# Nanobody design against an HPt domain-containing protein from Heliomicrobium

Target sequence: MSFVLSEAAASLMLTPEEFREALAIFFEEAENTLAGIDEALPNGDGKALKALLHDLKGSAFNFRVDDVGEMARSLEACALSGDLEQICRELPNLRGELARIKALVDL

Starting nanobody, numbered sequentially along the chain: QVQLVESGGGLVQAGGSLRLSCAASGISISSSLMAWYRQDPGKQRALVARINLKGNAGYDDSVKGRFTISRDNAKNTVHLQMNSLKPEDTAVYYCNALDLSTVKDYWGQGTQVTVSS

Folding the sequences together gives this model.
């Protein structure tokens, strides 16, 4: 389940450098999504939370950031069931994994 | 809205050929990884062929030497030339675009390919 840059890039038929460029866009979009989640949580906006987590899940799996994808899937289910406390509790783990991968690829 | 429309499927005898086409609108495929997948009933979609932005292609082992993926960025289309078709190639074939500029992917509706013995 660990992210390996060269394997992820090869699965998309990209060089590691081409893939890093795409990952930079992914991380920028993920940061925007996280900002939206930070806004939606205090308002209890489960519909917005579900949509944001669904988008993050899709893009994470597309770019082989699978641990984030699985976390987003789990939190999307929490948004559907209204368990906002679980989202608050687990969101730091998701942020941590994003930060770890970003550092790993020098972004 | 982004739309991928597959065409060219149908019924063909084993050993025959088909050429699938995927016409994209709402995006320029020049910034996308393009792929063909196929799906048997009750199974997950399986990658058949992928072509990167530079035109380099990769294939599933079961179709190497028989199938060729190509892209025409000027016409905004992708093709799958399928030669020496076998009954086990029978499936619904889907076009997929992963747009690297937005990190979003898109799917077509699928086209049926049926290979009779």

All structures and binding effects described here come from computation rather than measurement.

Round 1. The binder takes two substitutions, L33I in CDR1 and R50K in CDR2. L33 rests against the target's L12 and L14, while R50 lies against L12 and M13, near the like charge of target R64. The modelled interface is essentially unchanged, so the starting design remains the baseline. I33 keeps the same leucine partners. K50 stays on M13, leaves L12 and R64, and hydrogen bonds to the backbone of S11. Both substitutions preserve the character of the side chain, which probably explains the tolerance.

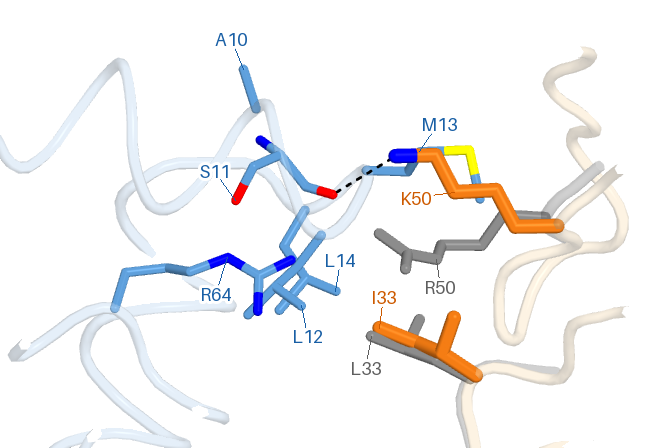
Binder substitutions R50K and L33I near target S11, L12, M13, L14 and R64, with old side chains in gray, new ones in orange and target residues in blue. Only one of the repeated predictions is pictured each time, with dashes for its possible hydrogen bonds; the text goes by what most predictions agree on, which may be fewer bonds.

Round 2. L100I and S101T alter neighbouring residues of CDR3. L100 sits against the target's F63, and S101 only grazes I25. The modelled interface deteriorates, and the pair is dropped. The variant cannot be placed reliably on the target, so its contacts are unknown. Both new residues branch at the beta carbon, next to the backbone, and may constrain the loop, though their effects cannot be separated here.

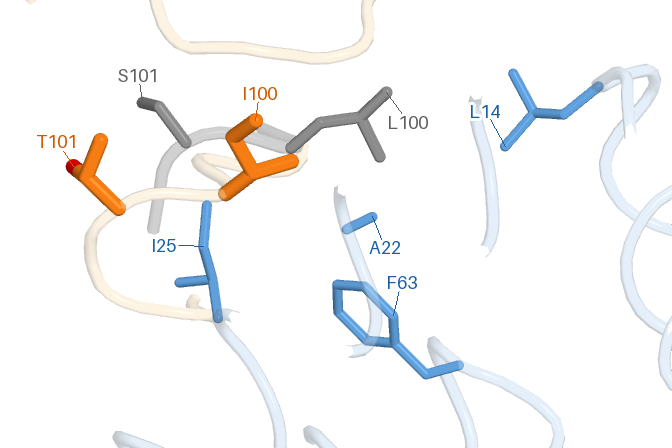
L100I and S101T with target L14, A22, I25 and F63.

Round 3. N52G in CDR2 is paired with V103S in CDR3. N52 hydrogen bonds to the backbone of target M13, and V103 nestles among I25, F26, E29, S59 and F63. The modelled interface holds about level, and the baseline stays. G52 has no consistent partner, and S103 retains only F63. The contacts do not explain why losing so much costs so little, but neither original side chain appears indispensable in this design.

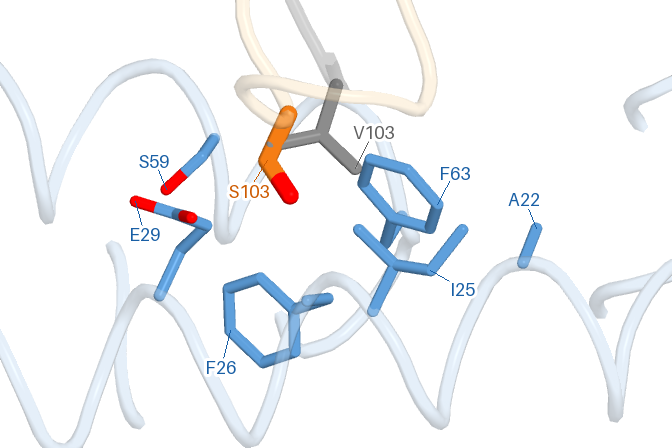
V103S among target I25, F26, E29, S59 and F63.

Round 4. L33V shortens the binder residue that meets target L12 and L14, while V103W puts a large aromatic ring where valine meets I25, F26, E29, S59 and F63. The modelled interface deteriorates sharply, and neither substitution is kept. No dependable binding arrangement emerges. Valine may fall short of the target's leucines, tryptophan may crowd its site, or both.

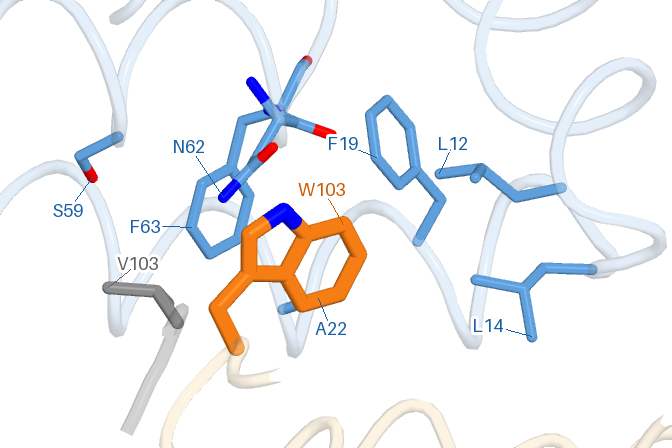
V103W with target L12, L14, F19, A22, N62 and F63.

Round 5. CDR3 receives L100V and D105Q. The old leucine leans on target F63, and the old aspartate makes only marginal contact with N62. With these substitutions the modelled interface deteriorates, leaving the baseline as it was. The position of the binder becomes uncertain. A shorter, beta-branched residue at 100 could weaken packing against F63, but the lost charge at 105 could also contribute.

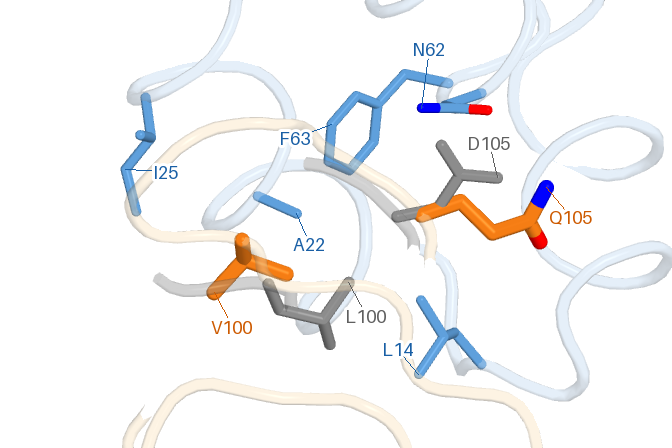
L100V and D105Q with target L14, A22, I25, N62 and F63.

Round 6. V103W is tested alone, replacing the valine that lies among the target's I25, F26, E29, S59 and F63. The modelled interface deteriorates, and the substitution is discarded. Again there is no trustworthy placement. Tryptophan is enough to cause a loss, probably because it is too bulky for this site. The steeper fall in round 4 suggests that L33V adds a penalty, at least alongside W103.

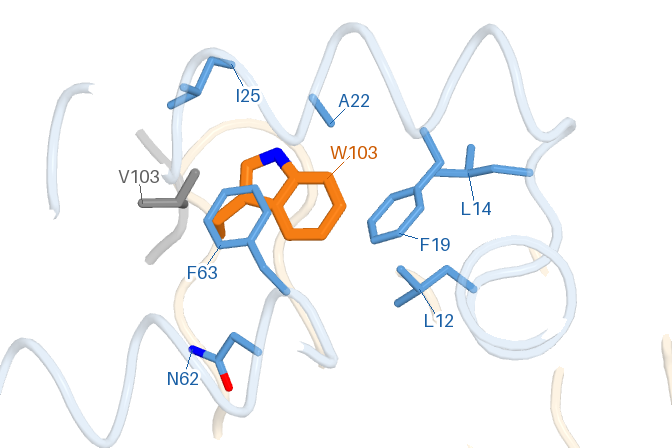
V103W near target L14, F19, A22, I25, N62 and F63.

Round 7. L100I, this time by itself, changes the CDR3 leucine that contacts target F63. Again the modelled interface deteriorates, with no convincing fit to the target, and L100 stays. This substitution could account for the loss in round 2 without S101T. Leucine and isoleucine are equally large and similarly hydrophobic, so shape is the likely issue: an early branch may suit the loop or the approach to F63 poorly.

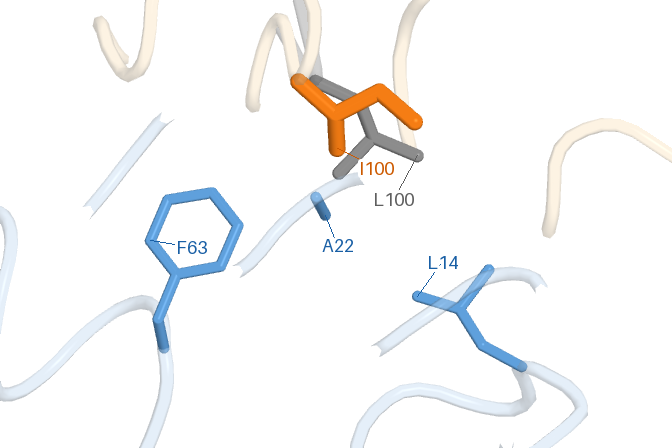
L100I beside target L14, A22 and F63.

Round 8. G58M and V103M introduce methionine into CDR2 and CDR3. G58 just brushes target M13, whereas V103 is set against I25, F26, E29, S59 and F63. The modelled interface deteriorates, so both are set aside. The complex is too uncertain for contacts to be assigned. A long side chain at 103 may be hard to accommodate, as tryptophan seems to be, but G58M could share the responsibility.

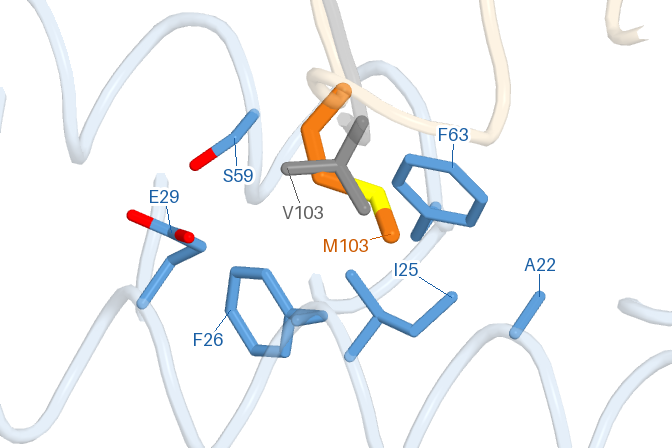
V103M among target I25, F26, E29, S59 and F63.

Round 9. G58E adds a side chain to the CDR2 glycine at the fringe of target M13. The modelled interface improves, and this design becomes the baseline. E58 packs against M13, and the binder's N52 now does so too. No salt bridge appears for the glutamate, so the gain plausibly comes from enclosing the methionine more fully. The carbon stem of a charged side chain can provide useful packing surface.

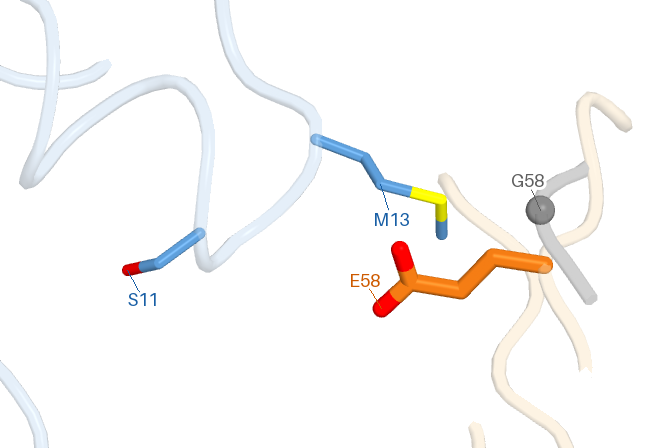
G58E beside target S11 and M13.

Round 10. The substitutions are I51L in CDR2 and S101Y in CDR3. Both old residues are peripheral, with I51 skimming target M13 and S101 skimming I25. A large deterioration of the modelled interface follows, and neither is retained. The variant finds no well-defined position on the target. Leucine might disturb the support for CDR2, or tyrosine might be too large beside I25, but the contacts offer no way to decide.

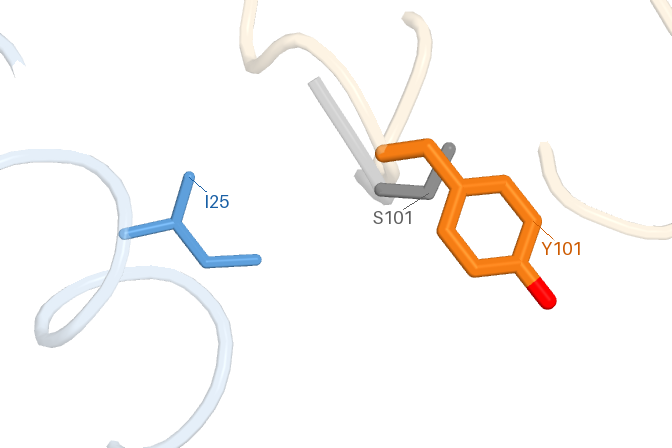
S101Y near target I25, with the variant laid onto the earlier design's pose.

Round 11. N56D in CDR2 comes with L100F in CDR3. N56 has only glancing contact with target M13, and in the current baseline L100 lies against L14 and F63. The modelled interface improves, and both substitutions are carried forward. D56 remains marginal, while F100 keeps L14 and F63 and also reaches L12 and A22. A flat ring with no beta branch seems well suited to spanning this hydrophobic surface. The contacts point to L100F, although N56D may contribute.

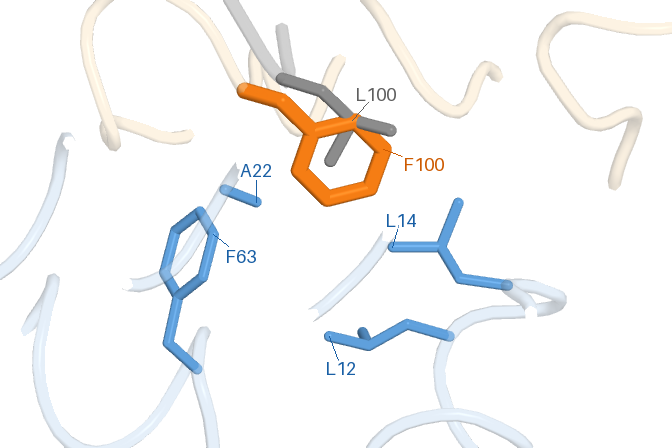
L100F with target L12, L14, A22 and F63.

Round 12. D99M replaces a CDR3 aspartate that hardly reaches target F63. The modelled interface deteriorates severely, so D99 stays. M99 makes no lasting contact with the target, and its neighbour F100 loses L12. The aspartate may help hold the loop in a shape that presents F100, which would explain how a residue with so little direct contact can matter so much.

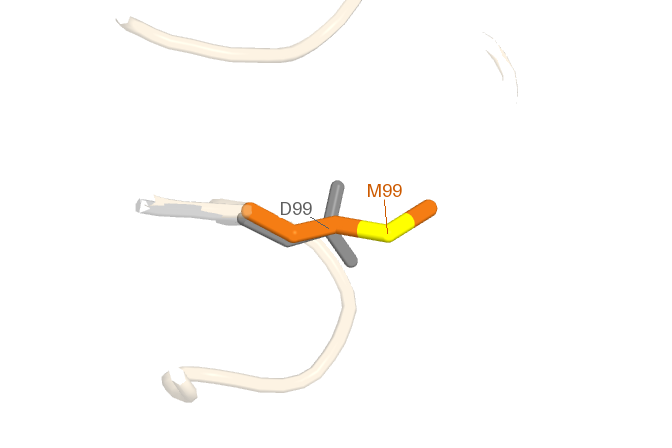
D99M, with no target residue close enough to be drawn.

Round 13. L98S and V103L are made together in CDR3. L98 now rests on the target's N62, and V103 on I25, F26, E29 and F63. The modelled interface deteriorates markedly, and the baseline is unchanged. No credible docking arrangement remains. Serine removes most of the nonpolar surface at 98, and leucine shifts bulk outward at 103. Either could unseat the loop.

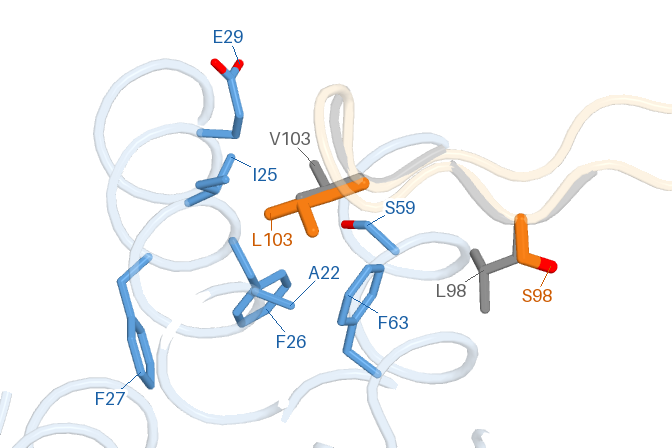
V103L and L98S with target I25, F26, E29, S59 and F63, the variant laid onto the earlier design's pose.

Round 14. D105S changes a CDR3 aspartate that, in this baseline, both hydrogen bonds to target N62 and packs against it. The modelled interface deteriorates, and the serine is not adopted. S105 loses the hydrogen bond and is left at the edge of N62. The cost may reflect the shorter reach of serine, the removal of a negative charge, or both.

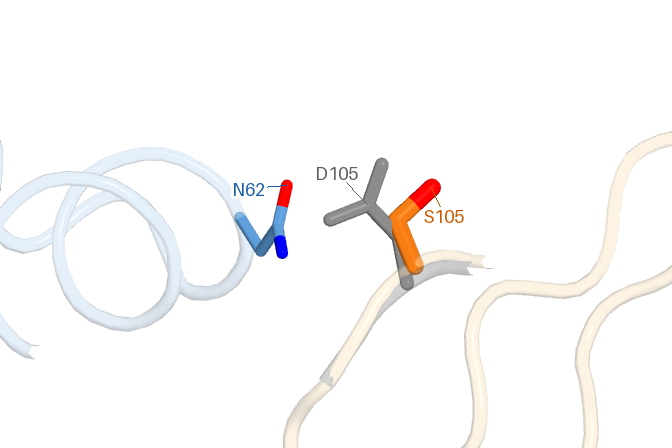
D105S beside target N62.

Round 15. E58G restores glycine where the binder's glutamate covers target M13, and V103T adds a hydroxyl where valine meets I25, F26, E29 and F63. The modelled interface deteriorates steeply, and both are rejected. G58 scarcely meets M13, which now contacts the binder's framework residue L47. R50 loses its hydrogen bond to target S11. N52 gives up its hold on M13 and bonds to target E18, whose negative charge now lies near binder D56. T103 leaves I25 and F26, lies against E29, S59 and F63, and makes a backbone hydrogen bond to N62. The binder appears to have shifted. Round 9 makes the loss of E58 a likely contributor, though threonine may also play a part.

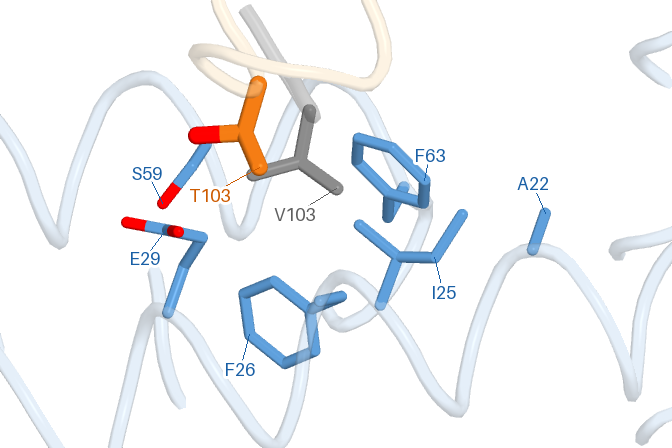
V103T among target I25, F26, E29, S59 and F63.

Round 16. V103I slightly lengthens the binder residue lying against target I25, F26, E29 and F63. There is no appreciable change in the modelled interface, and the baseline keeps valine. I103 holds on to I25, F26 and F63 and exchanges E29 for A22. The site seems to have room for one more carbon on a valine-like shape, without rewarding it.

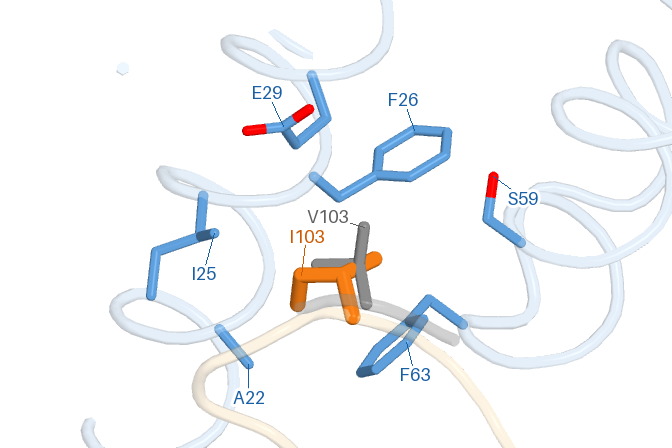
V103I among target A22, I25, F26, E29 and F63.

Round 17. L53K in CDR2 accompanies D105E in CDR3. L53 has no regular contact with the target, while D105 packs against and hydrogen bonds to N62. The modelled interface improves, making this the new baseline. K53 also has no steady partner, and E105 loses the hydrogen bond and only brushes N62, so the contacts do not explain the gain and neither substitution can be credited. Since glutamate is accepted without that bond, the loss with serine may have more to do with charge or length.

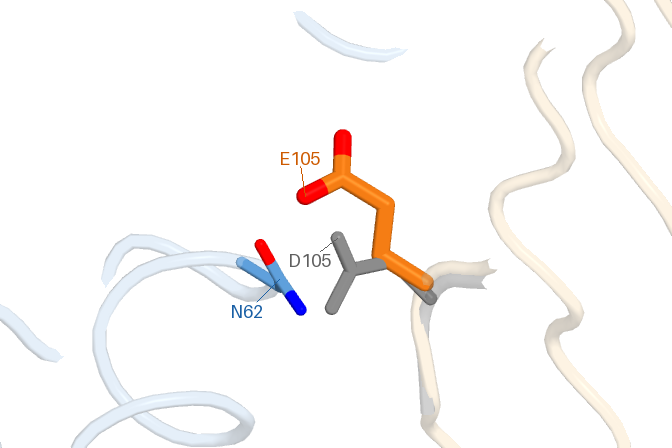
D105E beside target N62.

The best design is the baseline from round 17, which carries L53K, N56D, G58E, L100F and D105E. Its modelled interface is greatly improved over the start and is predicted with confidence.

Final sequence: QVQLVESGGGLVQAGGSLRLSCAASGISISSSLMAWYRQDPGKQRALVARINKKGDAEYDDSVKGRFTISRDNAKNTVHLQMNSLKPEDTAVYYCNALDFSTVKEYWGQGTQVTVSS

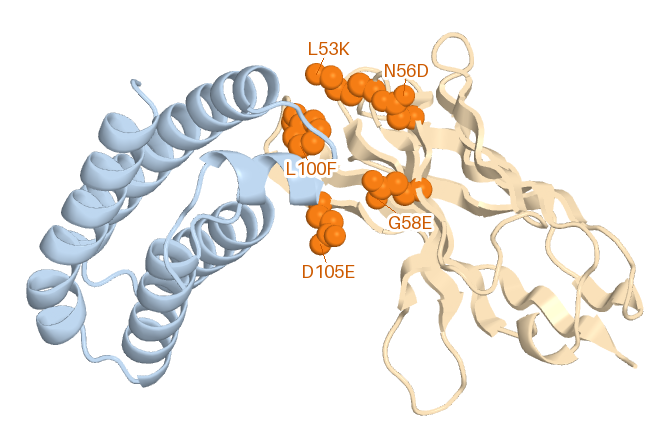
The whole final complex, with the target in pale blue, the binder in pale orange and side chains that differ from the start as orange spheres.

The predictions favor a binder that covers two adjoining, largely hydrophobic parts of this target. The first is the stretch from S11 to L14, centred on the loop residue M13. Binder L33 packs against L12 and M13, while R50, N52 and E58 surround the methionine, with R50 and N52 also hydrogen bonding to the backbone of S11 and M13. Glutamate at 58 has the clearest support, since it improves the modelled interface by itself. In paired substitutions on the starting design, isoleucine at 33, lysine at 50 and glycine at 52 are tolerated, while valine at 33 is suspect.

The second part is the helical surface around target F63, where the predictions favor nonpolar CDR3 side chains of particular shapes. L98 lies against N62 and F63. F100 links the two parts by contacting L12, L14, A22 and F63, whereas isoleucine there is unfavorable and valine doubtful. Position 103, facing I25, F26, E29 and F63, suits a compact residue such as valine or isoleucine, and serine is tolerated in one pairing. Tryptophan should be avoided there, and methionine, leucine and threonine appear only in pairs that lose ground.

Away from the main contacts, the predictions favor keeping D99 and an acidic residue at 105, and avoiding methionine and serine at those respective positions. K53 and D56 belong to the best design, but their individual value is untested.